# Tuning an antibody against a worm C-type lectin domain

The target is the lectin domain of Caenorhabditis elegans C-type lectin domain-containing protein 38: VGTKCGKLVSSNQPRTEADSICKGYGGSTLFSVRNEQETRDMLDFVKDSNIDFLWTGLVCNQTARTSCIWDVKSGTTADYNNFADGFPNVVYGYCIYFIVTGNSAGQWGSEQCSQLMNFVCE

The starting binder is this antibody Fv: VH: EVQLVQSGAEVKKPGASVKVSCKASGYTFTDHDIHWVRQAPGQGLEWIGGIILVAGYAYYRRKFQGRVTMTADTSTSTVYMELSSLRSEDTAVYYCARVQRLEGGLTMLAAYWGQGTLVTVSS VL: DVQVTQSPSSLSASVGDRVTITCRSSQSLLTSDGHNGLSWYLHKPGKAPQLLIYDASKRYSGVPDRFSGSGSGTDFTLTISSLQPEDFATYYCLQGMSLPNTFGQGTKVEIK

The predicted pose of the binder on its target:
């Protein structure tokens, strides 16, 4: 998204399987959003897709939950934090998803990694 | 003791809105989500949406997107569901339910339900 | 969306009968840790739904042992080993693995 080619995968998968599928495309990973522009670009990319949630490439420290790194090596996400209020939250889970619809569109939540969601490879 | 108590029955005309309340007690309100489910006459149970109380974030089944709003008031431990642009097919009993995650976080379940609120939409 | 389909839609039975209801999911509900995101509910007119079974096979607290659940992945079964008068109701499976969560269409169990 933005200057990156994205591929929307419409099958619902657990986060670990989604990650594996993206990496199987050679050089691809689950998408990242590192600033407000990339957030807007992702929302625009999926706006007509009937999708509510997307797994992200964000990887957080399970014990600290405040140390999160995007899967891709380009750029830093240390300064951009778009978690919805109350997330990340251990009660909900450690895997991070992107909200597509509603008042929290563009924000992130945390959920069980076994939850089934769509995803974008980039 | 966990309890969910809903507001009383409503009769509405097509095109109006209805706001149903669900007051929770017996637990820490923001520890669990509240989902809304309805049953129209002669139909099965239908999931409408839910609210993640710690975040105040609501999510809805697509067919209700744009007509339903779920909000919470943490000071009164109350969740509200508002459904607008009512149609006759919205006549149903509306339930709130507390959805909890089991130890280990792998399964969601709804053990505690409100008593139901009948909403009738008629000309 | 993940769909769950129940069979049968209705059945007639007598007190003491063994009743079996099935639920089939369009996608596997089995996690890598061996849990299944499927639950069973009982619903009577004028009453709130009542949780019977979670994680495919675990009885919720206070549910009589005549109720049992089995199955994994895409195929699940609720069994009532000896039907009691209070068991005449409509039964629903619910998948909790994907939003939106979805109910089966229900199975009405009626007195013969």
């Amino acid at each position: 998204v933005g200057t990156k080619c994205g591929k929307l995968v419409s099958s619902n998968q657990p986060r670990t399987e989604a990650d594996s599928i993206c990496k199987g495309y050679g050089g691809s990973t689950l998408f990242s959003v590192r600033n407000e522009q990339e957030t807007r670009d992702m929302l625009d990319f999926v706006k007509d897709s009937n999708i509510d949630f997307l797994w992200t490439g964000l990887v957080c420290n399970q014990t600290a939950r405040t140390s999160c790194i995007w899967d891709v090596k380009s750029g830093t996400t240390a300064d951009y934090n778009n978690f919805a209020d109350g997330f990340p939250n251990v009660v909900y889970g450690y895997c991070i998803y992107f909200i597509v619809t509603g008042n929290s569109a563009g924000q992130w939540g945390s959920e069980q990694c076994s939850q089934l969601m769509n995803f974008v490879c980039e | 003791e966990v309890q969910l108590v809903q507001s009383g029955a409503e009769v509405k005309k097509p095109g109006a809105s209805v706001k149903v309340s669900c007051k929770a007690s017996g637990y820490t309100f923001t520890d669990h989500d509240i989902h809304w489910v309805r049953q129209a006459p002669g139909q099965g149970l239908e999931w409408i949406g839910g609210i993640i109380l710690v975040a105040g974030y609501a999510y809805y089944r697509r067919k209700f997107q744009g007509r339903v709003t779920m909000t919470a008031d943490t000071s009164t431990s109350t969740v509200y569901m508002e459904l607008s642009s009512l149609r006759s097919e919205d006549t149903a009993v509306y339930y709130c339910a507390r959805v909890q995650r089991l130890e280990g976080g792998l399964t969601m379940l709804a053990a505690y339900w409100g008593q139901g609120t009948l909403v009738t939409v008629s000309s | 969306d993940v769909q769950v389909t129940q069979s049968p839609s209705s059945l007639s039975a007598s007190v003491g009968d063994r009743v079996t209801i099935t639920c089939r999911s369009s996608q596997s509900l089995l996690t890598s840790d061996g849990h299944n995101g499927l639950s069973w509910y009982l619903h009577k007119p004028g009453k709130a739904p009542q949780l019977l079974i979670y994680d495919a096979s675990k009885r919720y607290s206070g549910v009589p042992d005549r109720f049992s659940g089995s199955g994994s992945g895409t195929d699940f079964t609720l069994t009532i080993s000896s039907l009691q008068p209070e068991d005449f109701a409509t039964y629903y499976c619910l998948q909790g693995m994907s939003l939106p969560n979805t109910f089966g269409q229900g199975t009405k169990v009626e007195i013969k």

Numbering runs sequentially along each chain, and residues without a chain label belong to the target. All structures and binding effects here are computed, with nothing measured.

The site combines strand residues Phe53, Tyr97, Ile99 and Glu111 with surrounding loops. The heavy chain covers the aromatic rings of Phe53, Phe87 and Tyr92 and forms salt bridges with Asp52 and Glu111. The light chain lies along Ser114, Gln115 and Leu116 and also reaches Phe53. Each trial mutates the baseline, meaning the best design so far.

## The light chain at Leu116 and Phe53

Trial 1 combines heavy-chain Leu106Glu with light-chain Leu30Ser + Met97Leu + Ser98Thr. The heavy-chain leucine grazes Gln112 and Ser114, while the light-chain leucine has no stable contact. The methionine and serine rest on Leu116, and the methionine's backbone hydrogen-bonds to Gln115 and Leu116. The variant ranks far worse. It has no reliable pose, so the cause cannot be traced to any one mutation.

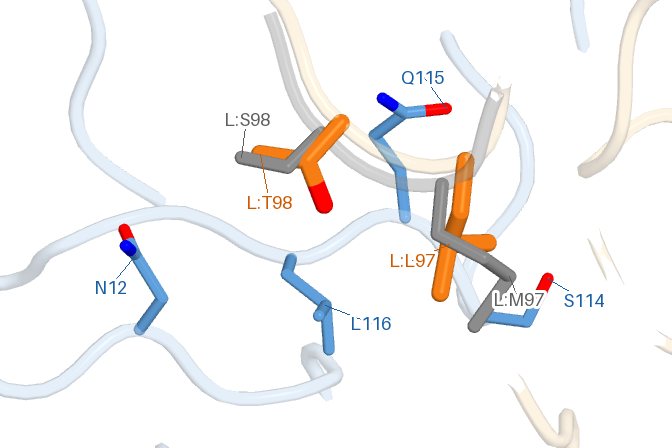
Light-chain Met97Leu + Ser98Thr are overlaid on the baseline pose near Gln115 and Leu116, with old side chains gray, new ones orange and target residues blue. Only one of the repeated predictions is pictured each time, with dashes for its possible hydrogen bonds; the discussion ignores those that don't recur across predictions.

Trial 2 makes light-chain Leu99Met, changing a side chain that lies against Phe53. This ranks better and becomes the baseline. Methionine keeps the same partner, and its flexible, unbranched chain may fit the ring more comfortably.

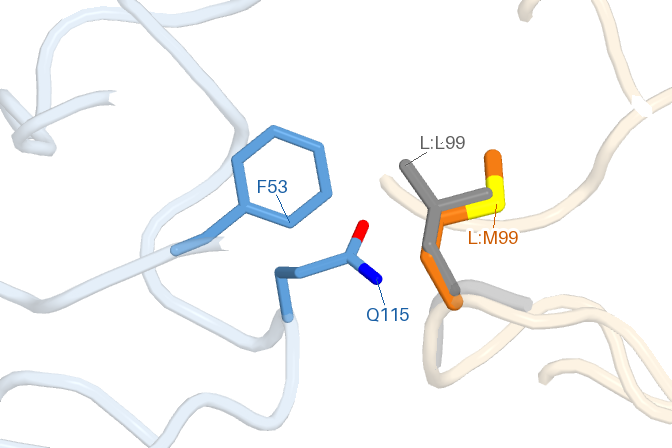
Light-chain Leu99Met is shown with Phe53 and Gln115.

## The aromatic patch and its surroundings

Trial 3 tries heavy-chain Ala55Lys + Tyr59Met with light-chain Ser28Asn. The alanine touches Phe87, the tyrosine meets Phe53, and the serine brushes Leu116. The result is a much poorer predicted binder with an uncertain placement. Lysine may be too long beside Phe87, or Phe53 may need its aromatic partner.

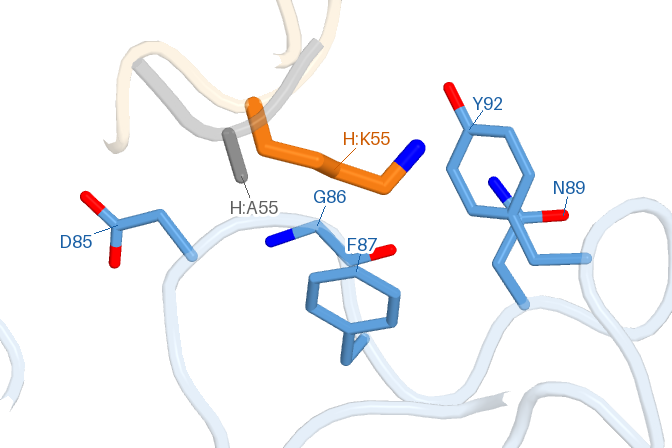
Heavy-chain Ala55Lys appears beside Asp85, Phe87 and Tyr92.

In trial 4, heavy-chain Ile52Tyr + Leu106Thr accompany light-chain Ser98Tyr. The isoleucine contacts Phe87 and Tyr92, the leucine sits against Gln112 and Ser114, and the serine hydrogen-bonds to the Leu116 backbone. By the score this is far inferior, and no dependable pose emerges. Crowding by the new rings is one plausible cause.

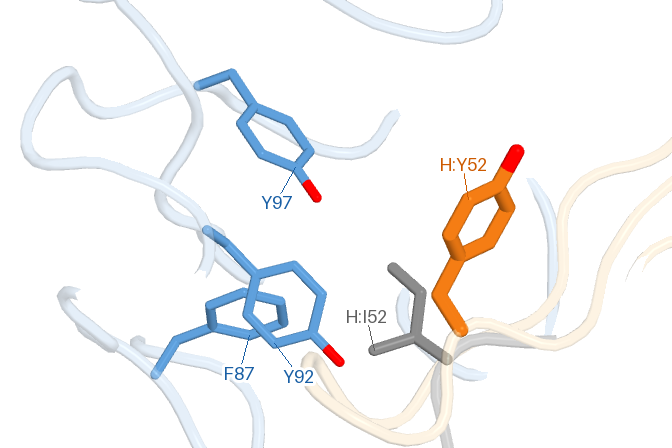
Heavy-chain Ile52Tyr is laid onto the baseline pose among Phe87, Tyr92 and Tyr97.

Trial 5 introduces heavy-chain Val54Gly + Tyr57Phe + Arg101Glu. The valine and arginine both touch Tyr92, the arginine also pairs with Glu111, and the tyrosine covers Phe53, Ile99 and Ser104. The design ranks much lower and cannot be placed reliably. Reversing the charge beside Glu111 should turn attraction into repulsion, though that change is not isolated.

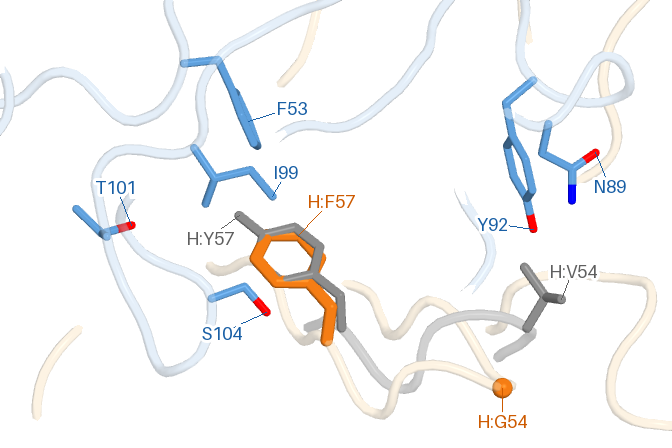
Heavy-chain Tyr57Phe + Val54Gly are superimposed on the baseline pose near Phe53, Tyr92 and Ile99.

Trial 6 joins heavy-chain Asp33Gly + Tyr57Met + Arg101Ala to light-chain Met97Phe. The aspartate hydrogen-bonds to Tyr92, the tyrosine and arginine sit as just described, and the original methionine runs along Ser114 to Leu116. Predicted binding is far poorer, with no clear pose. Glycine and alanine cannot supply the side-chain bonds to Tyr92 and Glu111, which may contribute.

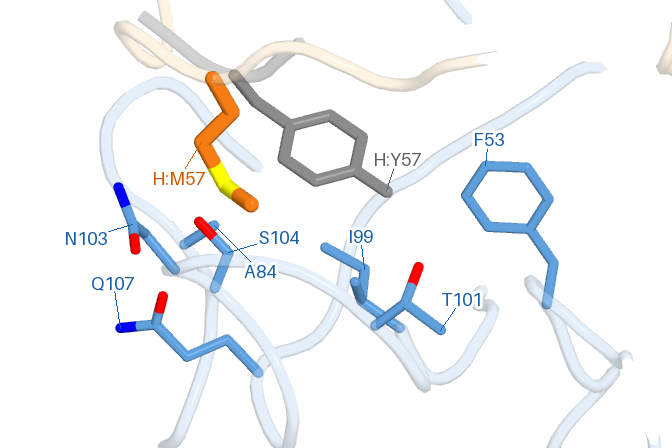
Heavy-chain Tyr57Met is overlaid on the baseline pose beside Phe53, Ile99 and Ser104.

Trial 7 tests heavy-chain Asp33Pro + Tyr59Thr + Leu106Asp with light-chain Ser32Tyr. The aspartate bonds to Tyr92, the tyrosine leans on Phe53, the leucine meets Gln112 and Ser114, and the serine skims Ser114. This variant ranks far worse, and its contacts are unresolved. Proline removes a hydrogen-bonding group and could also distort CDR-H1.

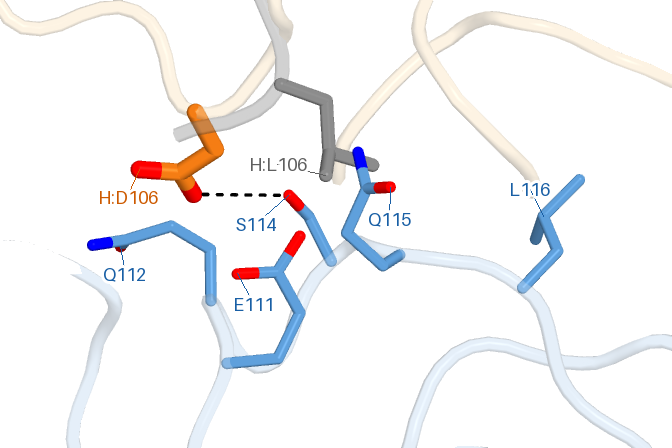
Heavy-chain Leu106Asp is drawn with Glu111, Gln112 and Ser114.

Trial 8 brings heavy-chain Ile52Val + Val54Leu + Ala55Tyr together with light-chain Thr31Val. The original heavy-chain residues collectively cover Phe87 and Tyr92, and the threonine touches Ser114. The combination is markedly inferior by the score and lacks a trustworthy pose. Tyrosine may not fit where alanine sat, although the other mutations could matter too.

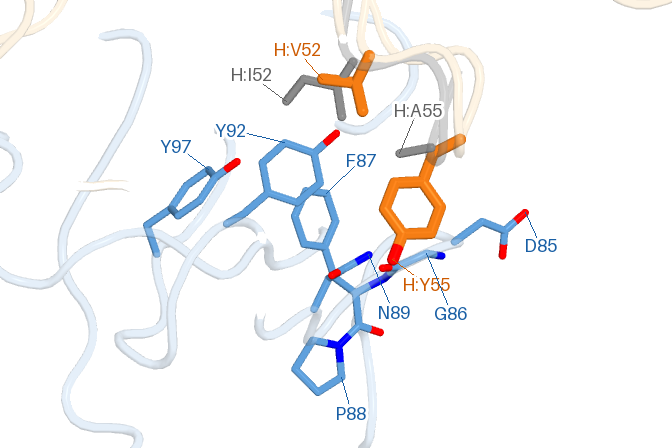
Heavy-chain Ala55Tyr + Ile52Val are mapped onto the baseline pose near Phe87 and Tyr92.

## CDR-L3 and CDR-H2

Trial 9 makes light-chain Met97Phe alone. The methionine lies against Ser114 and Leu116, while its backbone bonds to Gln115 and the Leu116 backbone. The design ranks far lower, with no settled pose. A rigid ring probably fits poorly where the two backbones approach so closely. This mutation could by itself account for trial 6, which weakens any conclusion about its companions there.

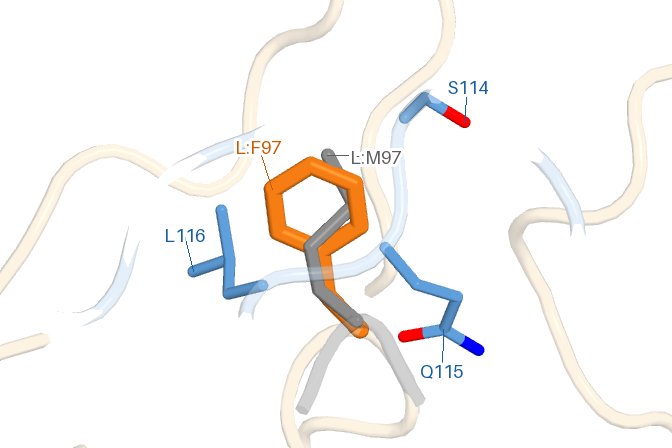
Light-chain Met97Phe is shown against Ser114, Gln115 and Leu116.

Trial 10 combines heavy-chain Tyr57Phe + Arg101Ile with light-chain Met97Gln. These replace the tyrosine over Phe53 and Ile99, the arginine paired with Glu111, and the methionine on Leu116. It gives a much poorer predicted binder whose position is uncertain. Losing the salt bridge is a reasonable suspect, as is putting a polar amide against Leu116.

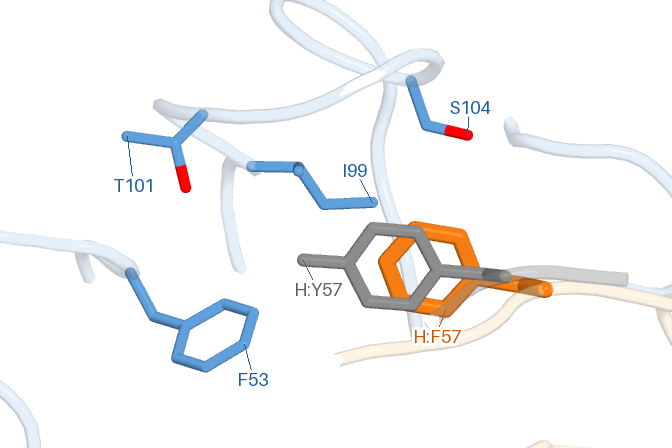
Heavy-chain Tyr57Phe appears with Phe53, Ile99, Thr101 and Ser104.

Trial 11 uses heavy-chain Tyr57Ser with light-chain Met97Thr + Ser98Met. The tyrosine spans Phe53, Ile99 and Ser104, and both light-chain residues hydrogen-bond to the Leu116 backbone. The ranking is far worse, and no reliable complex emerges. Serine may leave the hydrophobic patch uncovered, or the light-chain mutations may disturb the backbone pairing.

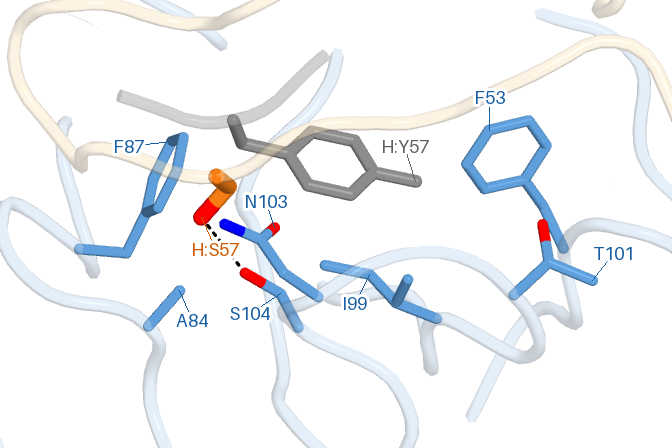
Heavy-chain Tyr57Ser is drawn among Phe53, Phe87, Ile99 and Ser104.

Trial 12 makes heavy-chain Val54Ile + Tyr57Ile with light-chain Ser98Thr. The valine touches Tyr92, the tyrosine covers the same patch around Ile99, and the serine bonds to the Leu116 backbone. This design ranks higher, and all three mutations carry forward.

Heavy-chain Ile54 stays on Tyr92, while heavy-chain Ile57 keeps Phe53 and Ile99 and exchanges Ser104 for Phe87. Light-chain Thr98 rests against Leu116 without the hydrogen bond. Better nonpolar packing may explain the gain, and heavy-chain position 57 evidently does not require a ring.

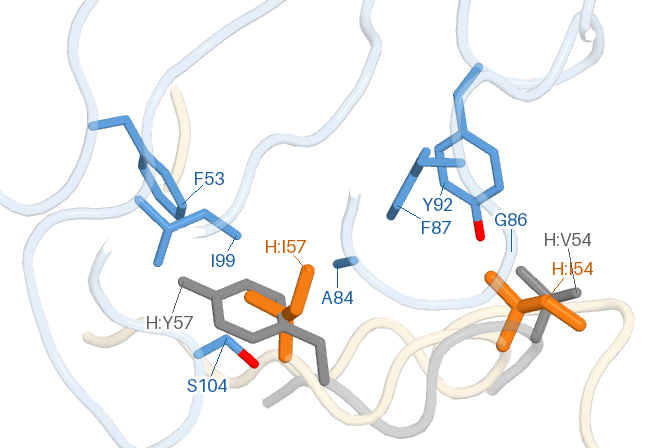
Heavy-chain Tyr57Ile + Val54Ile are shown with Phe53, Phe87, Tyr92 and Ile99.

Trial 13 pairs heavy-chain Ala55Ser with light-chain Met97Leu + Pro100His. The alanine contacts Phe87, the methionine engages Gln115 and Leu116, and the proline has no persistent partner. The variant is far superior by the score and becomes the baseline.

Light-chain His100 now touches and hydrogen-bonds to Asp52. Light-chain Leu97 retains the packing and backbone bond with Leu116 but drops the bond to Gln115, and heavy-chain Ser55 remains on Phe87. Elsewhere, heavy-chain Ile57 reaches Ala84, heavy-chain Arg62 regains a bond to the Asn50 backbone, and the backbone of heavy-chain Gly104 bonds to Gln112. Heavy-chain Leu106 loses its packing with Ser114 and Gln115. The new Asp52 contact is an attractive explanation, but the credit cannot be divided.

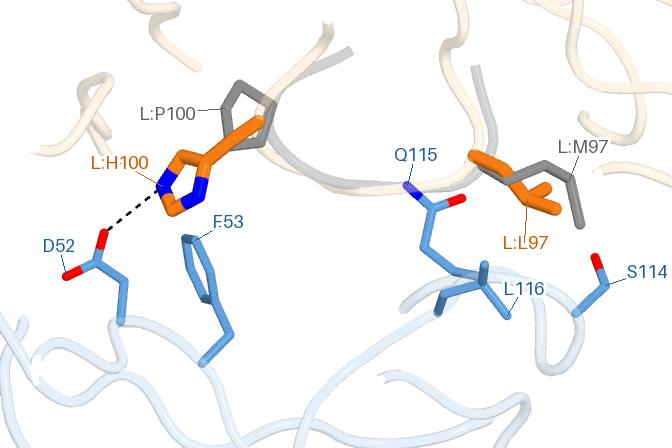
Light-chain Met97Leu + Pro100His appear with Asp52, Phe53, Gln115 and Leu116.

## Around Glu111, Ser114 and Gln115

Trial 14 introduces light-chain Thr31Gln + Thr98Asn + Met99His. The threonines touch Ser114 and Leu116 respectively, and the methionine contacts Phe53 and Met117. The design ranks much lower.

The glutamine hydrogen-bonds to Ser114, the asparagine's backbone to Gln115, and the histidine to Glu111 from among Phe53, Tyr97, Gln115 and Met117. However, light-chain position 98 no longer packs against Leu116, nor heavy-chain Ile54 against Tyr92, nor light-chain His100 against Asp52. Light-chain Gln27 also loses its bond to Asn12. The added hydrogen bonds probably fail to repay these losses and the cost of burying polar groups.

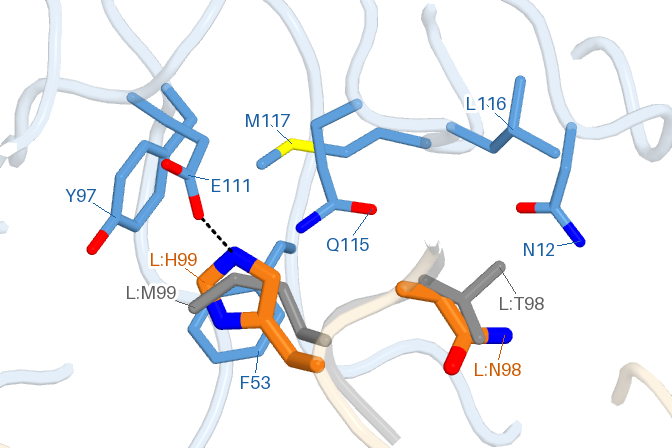
Light-chain Met99His + Thr98Asn are drawn with Phe53, Glu111, Gln115 and Met117.

Trial 15 tests heavy-chain Asp33Glu + Ser55Asp + Tyr59Gly + Arg101His. The aspartate and arginine both bond to Tyr92, the arginine also pairs with Glu111, the serine meets Phe87, and the tyrosine meets Phe53. This is a far poorer predicted binder, without a dependable pose. Glycine gives up the ring against Phe53, and a shorter, mostly neutral histidine is unlikely to preserve the salt bridge.

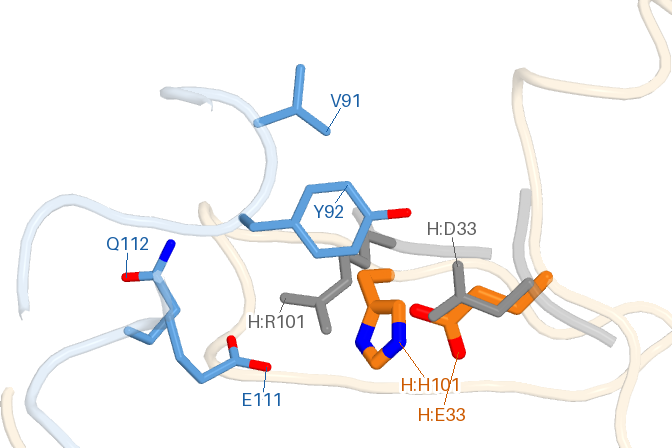
Heavy-chain Arg101His + Asp33Glu are overlaid on the baseline pose near Tyr92 and Glu111.

Trial 16 combines heavy-chain Val99Ile + Leu106Glu with light-chain Asp33Lys + Gly96Thr. The valine and aspartate have no lasting target contact, while the leucine grazes Gln112 and the glycine grazes Gln115. The set ranks better and is kept.

Heavy-chain Glu106 hydrogen-bonds to Ser114, and the backbone of light-chain Thr96 bonds to Gln115. The lysine only brushes Gln112, and the isoleucine still has no steady partner. Hydrogen bonds along this polar edge plausibly help. Three of trial 1's mutations are now in the baseline, suggesting that light-chain Leu30Ser or the different sequence context caused that loss.

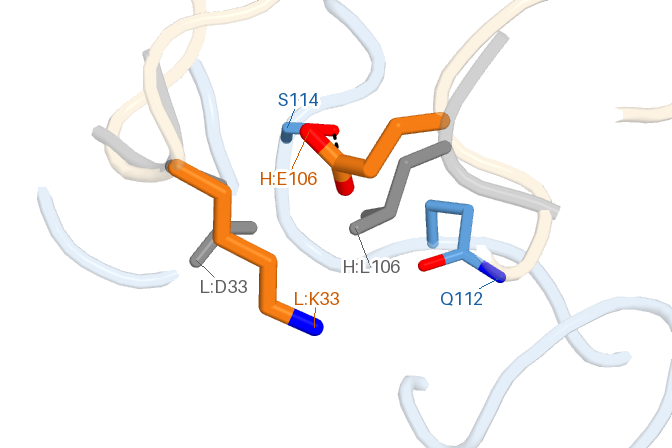
Heavy-chain Leu106Glu and light-chain Asp33Lys are shown beside Gln112 and Ser114.

Trial 17 makes heavy-chain Asp33Glu + Glu106Leu with light-chain Met99Ile. The aspartate bonds to Tyr92, the glutamate bonds to Ser114, and the methionine nestles among Phe53, Tyr97, Glu111 and Met117. The variant is far inferior by the score.

Heavy-chain Glu33 keeps the Tyr92 bond, but heavy-chain Leu106 trades the Ser114 bond for packing against Gln112. Light-chain Ile99 reaches only Phe53 and Met117, and heavy-chain Ile54 loses contact with Gly86. The branched light-chain residue may lack methionine's reach, consistent with trial 2, though the lost hydrogen bond could also contribute.

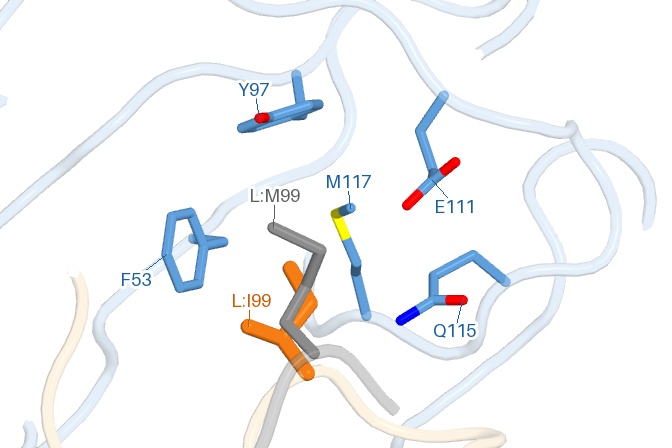
Light-chain Met99Ile appears among Phe53, Tyr97, Glu111 and Met117.

## The whole interface

The best design comes from trial 16 and ranks far better than the start, with a confidently predicted interface: VH: EVQLVQSGAEVKKPGASVKVSCKASGYTFTDHDIHWVRQAPGQGLEWIGGIILISGIAYYRRKFQGRVTMTADTSTSTVYMELSSLRSEDTAVYYCARIQRLEGGETMLAAYWGQGTLVTVSS VL: DVQVTQSPSSLSASVGDRVTITCRSSQSLLTSKGHNGLSWYLHKPGKAPQLLIYDASKRYSGVPDRFSGSGSGTDFTLTISSLQPEDFATYYCLQTLTMHNTFGQGTKVEIK

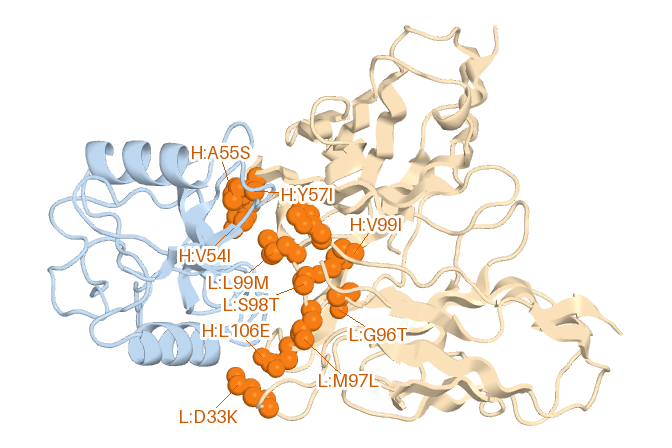
The final complex shows the target in pale blue and the binder in pale orange, with side chains that differ from the start as orange spheres.

On the heavy chain, the predictions favor isoleucines at 52, 54 and 57 around the Phe87 loop, a small residue at 55, and tyrosine at 59 against Phe53. They also favor heavy-chain Asp33 bonded to Tyr92, heavy-chain Arg101 paired with Glu111, and heavy-chain Glu106 reaching Ser114.

On the light chain, they favor threonine at 96 and leucine at 97 making backbone bonds to Gln115 and Leu116, threonine at 98 against Leu116, flexible methionine at 99 beside Phe53, and histidine at 100 facing Asp52.

The clearest thing to avoid is phenylalanine at light-chain position 97. The predictions also lean against bulky residues at heavy-chain position 55, replacing heavy-chain Arg101, and branched or polar residues at light-chain position 99. Only light-chain Leu99Met and Met97Phe were tested alone, so the other preferences are inferred from combinations.